Side-chain preferences of a nanobody against a Leviviricetes coat protein

A lysine on one strand of the coat protein of Leviviricetes, a class of RNA bacteriophages, placed a positive charge amid the isoleucine and valine side chains of the site examined here. Mutations in a nanobody against this target were tried in successive steps, each on the best design so far. All structures and outcomes described are computational predictions, and none was tested experimentally.

Target sequence: MSLADPAVLDFNGTPKSLIRVRQDNYSSEYVKVETNQEFRLNVRNTSYQDKKRGGRVVNRHNIELIQTIYPIAPALTNTVRKVYVVLENDQGDTLADPVITGTALLNFLSGSSGANLTKTLNYES

Starting nanobody: EVQLVESGGGLVQAGGSLRLSCAASGSTSNILNTGWYRQAPGKQRVVVASIDKLGVTDYSNSVKGRFTISRDNAKNTVYLQMNSLKPEDTAVYYCWLLRLDLRRYWGQGTQVTVSS

Computed backbone of the complex, before any changes:
């Protein structure tokens, strides 16, 4: 089971359709290339053992969006914006419950037209 | 493994039109994007137009409304229709192709010269 292809992300009313360019059992990559920029969405699902909790298996889910804006002379390097979410849940957890936790944080960040994202970018805490 | 050959460049009066063609050969399956960029003398290369696997087109602001990118998948050919040409459109135009594995290929270029 995978995310939709294309993966459609809305940039302030403008939908961008990211096309899947790679997939394996636990990861995928989606790309949209435009004249002046590109977008990349990476999905990675891994697990590890938490030694502090007796080797308990923790599942780690990383969804990463990268916007790369190409330079315009005299600039020589890209402008890069990277946003990612990592959700970790213990193996065997009831999946609906971590979704509630994740949704709470994401709504806090995106609510009121991203007010808390704006505060964070202004070093407010 | 992919070769791109541009054609259709030349000398044209301001206000005129040209149609560039880019024929792709070799390993032409699994294309993510094709497009055009240009380089004027003494200037850096700039991307002018692209078309992706879904048929979605994108243009730089300097050519939007005047240039149209299209493709013919049966011929592995992408076109750039350039209308209302201006002297500032004078450049070498390069075709480029991006495969799904994110490898990029480009052609040798074709000269477009717009006289006033």

Residues are numbered sequentially along each chain, not by an antibody scheme. In the starting model, the nanobody's Asp52 formed a salt bridge with that lysine, target Lys32. Binder Leu32, Lys53, Leu54 and Leu98 lay against a nonpolar surface made of target Pro6, Ile19, Val21, Val31 and Val33, and binder Asn33 hydrogen-bonded to the backbone of Val33. Binder Val47 and Asp58 met the target loop at Thr35.

In the first step, L32V in CDR1 was predicted to weaken binding greatly. The binder's leucine had rested against target Ile19, Val21 and Val31, whereas the valine variant could not be placed reliably on the target. Valine is also nonpolar but is shorter and branches closer to the backbone, so the patch probably required a particular shape as well as hydrophobicity.

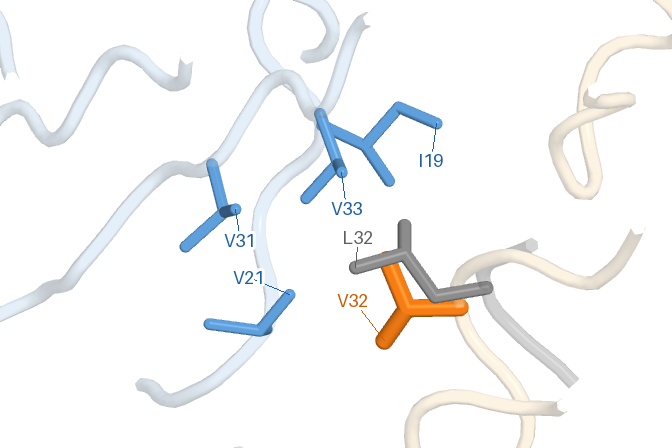
L32V, with the old side chain in gray, the new one in orange, and target Ile19, Val21, Val31 and Val33 in blue. The close-ups each come from a single predicted structure, whose polar contacts are dashed; the text goes by what most predictions agree on, which may be fewer bonds.

The second step combined S50Y, D52V and V56Y in CDR2, and the best design so far was by a wide margin the better predicted binder of the two. Binder Ser50 had grazed target Val33 and Thr35, while Val56 had brushed target Lys32 and Asp52 had paired with its charge. The variant had no dependable binding mode. Losing the salt bridge was a plausible cause, although its effect could not be separated from that of the two tyrosines.

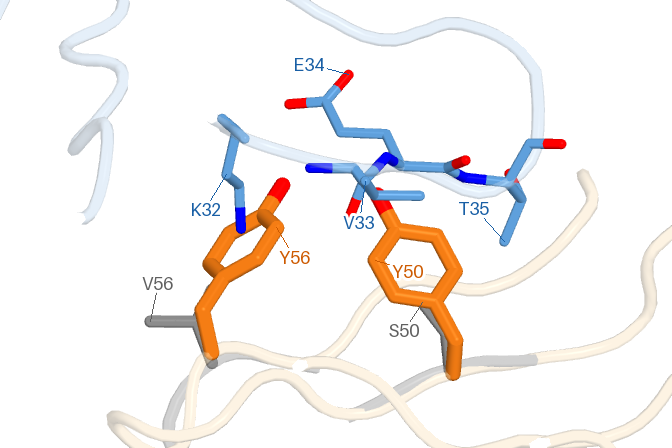
V56Y and S50Y, laid onto the earlier design's pose, with target Lys32, Val33, Glu34 and Thr35.

In the third step, S50T in CDR2 was computed to be unfavorable for binding. The serine had made only marginal contact with target Val33 and Thr35, and with threonine the position of the nanobody became uncertain. Threonine keeps the hydroxyl and adds just a methyl group, and the contacts did not explain the loss.

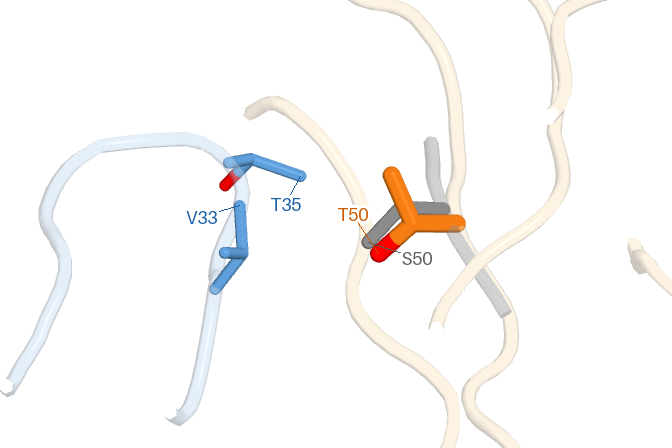
S50T beside target Val33 and Thr35.

Relative to the best design so far, D58E in CDR2, the fourth step, made the nanobody a poorer predicted binder. The aspartate had lain against target Glu34 and Thr35 and hydrogen-bonded to both the backbone and side chain of Thr35, despite the like charge of Glu34. No convincing complex emerged with glutamate. Its extra methylene may have carried the carboxylate out of hydrogen-bonding position while retaining the repulsion.

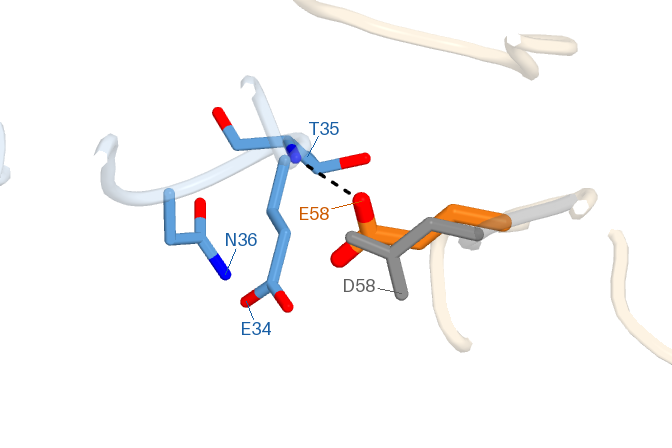
D58E with target Glu34, Thr35 and Asn36.

The fifth step, S50V, was expected to make binding neither stronger nor weaker. Where the binder's serine had skimmed target Val33 and Thr35, valine settled against Glu34, and binder Asp52 gained contact with target Ile19. The hydroxyl thus appeared dispensable, but the added contacts brought no clear benefit, and serine was kept.

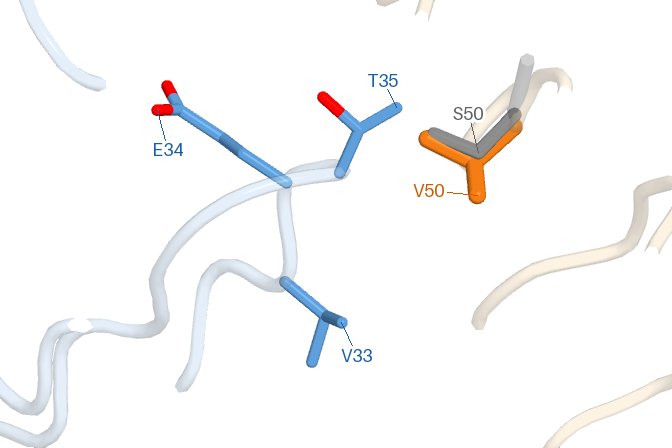
S50V with target Val33, Glu34 and Thr35.

Following L32W, the sixth step, the target was predicted to be bound far worse. The leucine's fit against target Ile19, Val21 and Val31 gave way to an unresolved arrangement, perhaps because the indole ring was too bulky. With both a smaller and a larger nonpolar residue faring badly, this CDR1 position appeared closely matched to leucine.

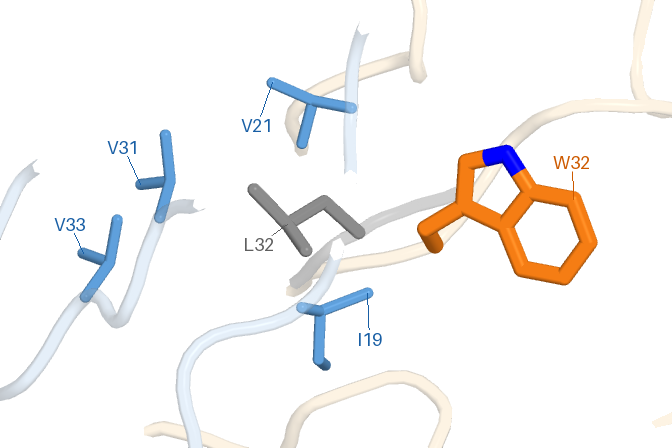
L32W, laid onto the earlier design's pose, with target Ile19, Val21, Val31 and Val33.

In the seventh step, L100F, D101S and R104Y in CDR3 were together predicted to strengthen binding greatly. Binder Leu100 had only brushed target Arg20 and Val21, whereas phenylalanine lay firmly against Ile19 and Val21. Neither residue at binder position 101 made lasting contact, and Tyr104 lightly touched target Val33, where arginine had had no steady partner. Fuller coverage of the nonpolar patch by the phenyl ring was a likely contributor, but no mutation was tested alone. All three were carried forward.

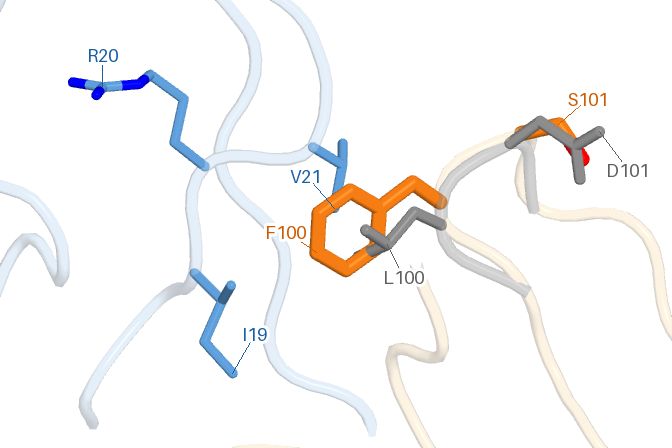
L100F and D101S with target Ile19, Arg20 and Val21.

The eighth step introduced L32K in CDR1 with F100R and Y104F in CDR3, and of the two designs, the best so far was much the stronger predicted binder. Binder Leu32 and Phe100 had shared target Ile19 and Val21, and Tyr104 had grazed Val33. The variant found no well-defined position. Placing positive charges on a nonpolar surface near target Arg20 was probably costly, though the individual effects were unknown.

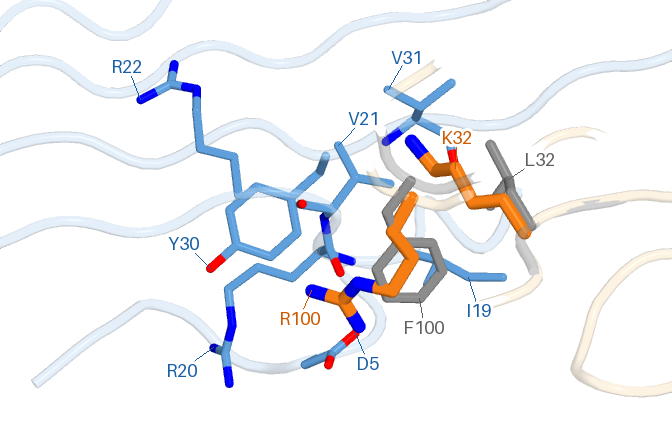
L32K and F100R, laid onto the earlier design's pose, with target residues including Ile19, Arg20, Val21 and Val31.

In the ninth step, K53L and L54W in CDR2 with L98I in CDR3 were computed to be highly unfavorable for binding. Binder Lys53 had by then only light contact with target Ile19, while Leu54 lay against Pro6 and Ile19, and Leu98 against Val33. The variant could not be docked with confidence. All the new residues were hydrophobic, which suggested a problem of shape, such as the bulk of tryptophan or the branching of isoleucine, without identifying the mutation responsible.

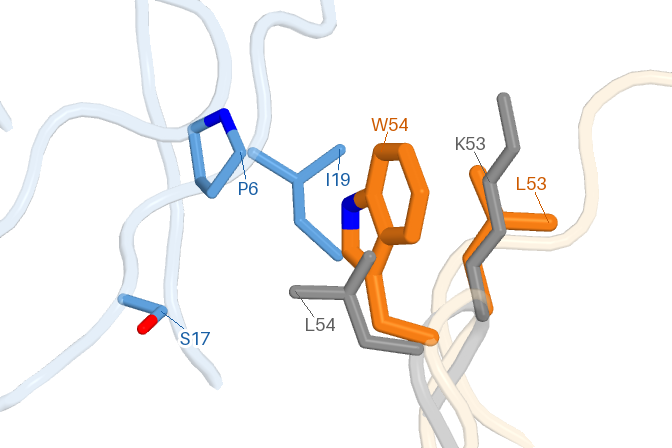
L54W and K53L with target Pro6, Ser17 and Ile19.

Relative to the best design so far, V56D in CDR2, the tenth step, made the nanobody a better predicted binder. Valine had merely brushed target Lys32, whereas aspartate formed a salt bridge with it, and binder Asp52 gained contact with target Ile19. The lysine now had a carboxylate partner at both binder positions 52 and 56, and this charge complementarity probably explained the gain. The mutation was retained.

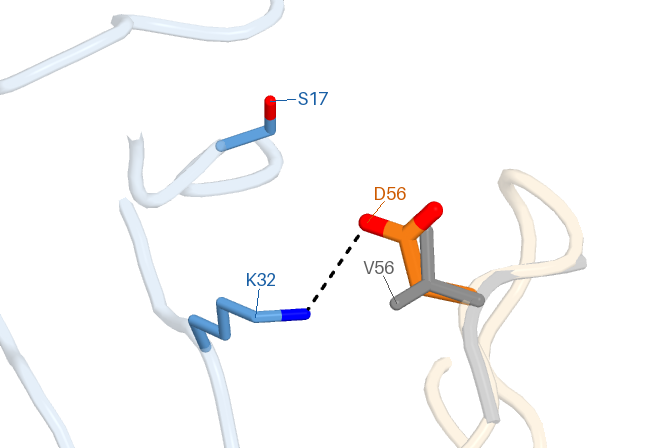
V56D with target Ser17 and Lys32.

The eleventh step, I31V in CDR1, was expected to leave binding about the same. Neither side chain made persistent contact with the target, so removing a methyl group presumably mattered little here, in contrast to the shortening of the adjacent binder Leu32. Isoleucine was kept.

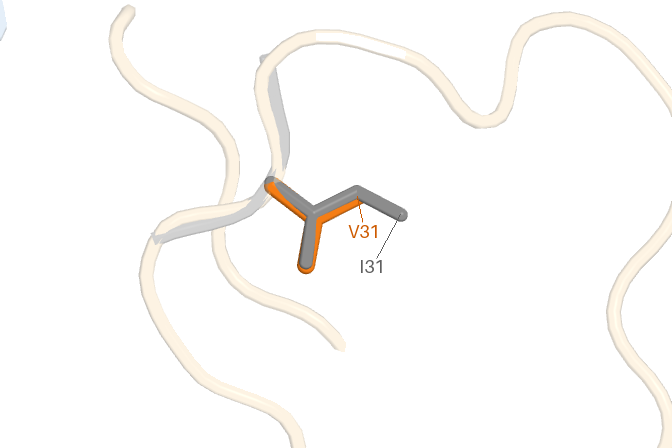
I31V, with no target residue close enough to be drawn.

Following S50T, tried again as the twelfth step, the target was predicted to be bound better than by the best design so far. Threonine replaced the serine's faint contacts with target Val33 and Thr35 by firmer contact with Glu34, and was carried forward. That contact alone was an insufficient explanation, since valine had made it without benefit. The same mutation had also been unfavorable in the third step, so its effect apparently depended on the CDR3 changes, on V56D, or on both.

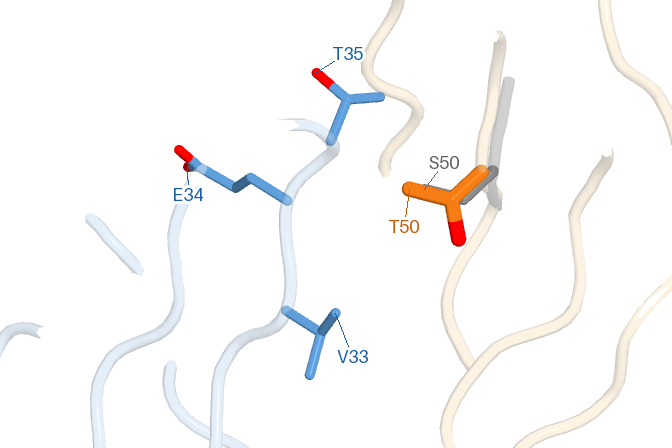
S50T with target Val33, Glu34 and Thr35.

In the thirteenth step, D52L in CDR2 was predicted to weaken binding severely. The aspartate had contacted target Ile19 and formed a salt bridge with Lys32, and the leucine variant had no reliable placement. Leucine has a similar branched shape but no charge, suggesting that the carboxylate was what mattered and that binder Asp56 could not compensate. This agreed with the second step, which had also removed that aspartate.

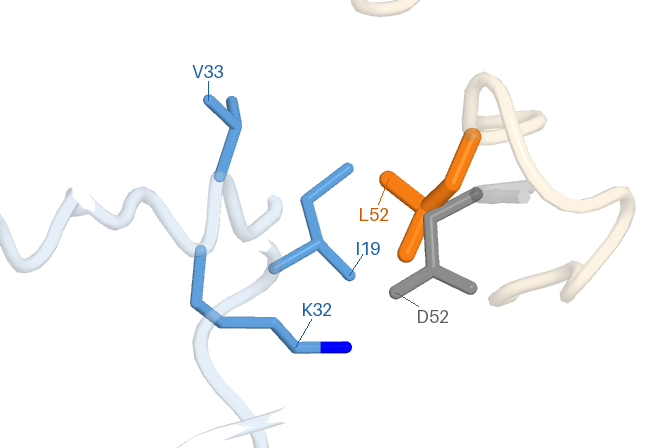
D52L with target Ile19, Lys32 and Val33.

The fourteenth step combined T50Y and D56S in CDR2 with Y104H in CDR3, and the better predicted binder of the two remained the best design so far. Tyrosine extended the contact of binder position 50 from target Glu34 to Val33 and Thr35 as well. However, Ser56 offered target Lys32 a hydrogen bond in place of a salt bridge, and His104 lost the light contact with Val33. The weaker pairing with the lysine may have outweighed the wider contact, although the mutations were not separated.

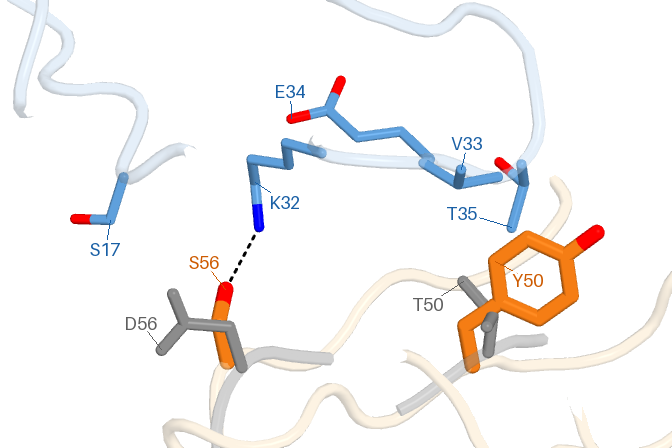
T50Y and D56S with target Ser17, Lys32, Val33, Glu34 and Thr35.

In the fifteenth step, L32E in CDR1 with F100V and Y104S in CDR3 was computed to be strongly unfavorable for binding. Binder Leu32 and Phe100 had covered target Ile19 and Val21, with Leu32 also reaching Val31 and Tyr104 skimming Val33. No trustworthy complex was obtained. A carboxylate facing nonpolar residues and the loss of aromatic bulk could each have contributed.

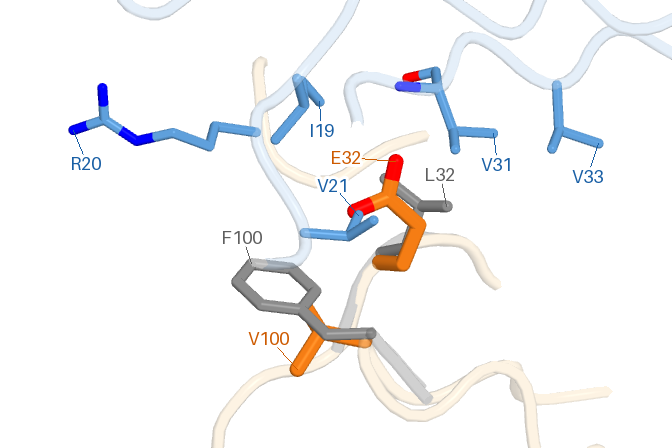
L32E and F100V, laid onto the earlier design's pose, with target Ile19, Arg20, Val21, Val31 and Val33.

The best design overall came from the twelfth step and carried S50T, V56D, L100F, D101S and R104Y. It was predicted to bind far better than the starting nanobody, and its interface was modelled with confidence.

Final nanobody: EVQLVESGGGLVQAGGSLRLSCAASGSTSNILNTGWYRQAPGKQRVVVATIDKLGDTDYSNSVKGRFTISRDNAKNTVYLQMNSLKPEDTAVYYCWLLRFSLRYYWGQGTQVTVSS

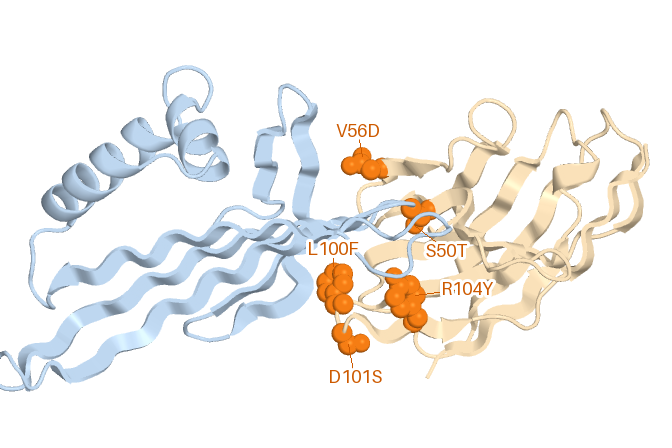
The final complex, with the target in pale blue, the binder in pale orange, and side chains that differ from the start as orange spheres.

For the nonpolar surface of this target, the predictions favored well-fitted hydrophobic side chains: binder Leu32 against Ile19, Val21 and Val31, Phe100 against Ile19 and Val21, Leu54 against Pro6 and Ile19, and Leu102 against Val31. Phe100 was supported only as part of a combined change. Target Lys32 was best served by aspartates at binder positions 52 and 56. Further along, binder Asn33 hydrogen-bonded to the backbone of target Val33, and Val47 and the short Asp58 held Thr35. Threonine at binder position 50, against target Glu34, was favored only in the later background. The predictions argued against resizing binder Leu32, placing charges on the nonpolar patch, removing either carboxylate from target Lys32, or lengthening binder Asp58.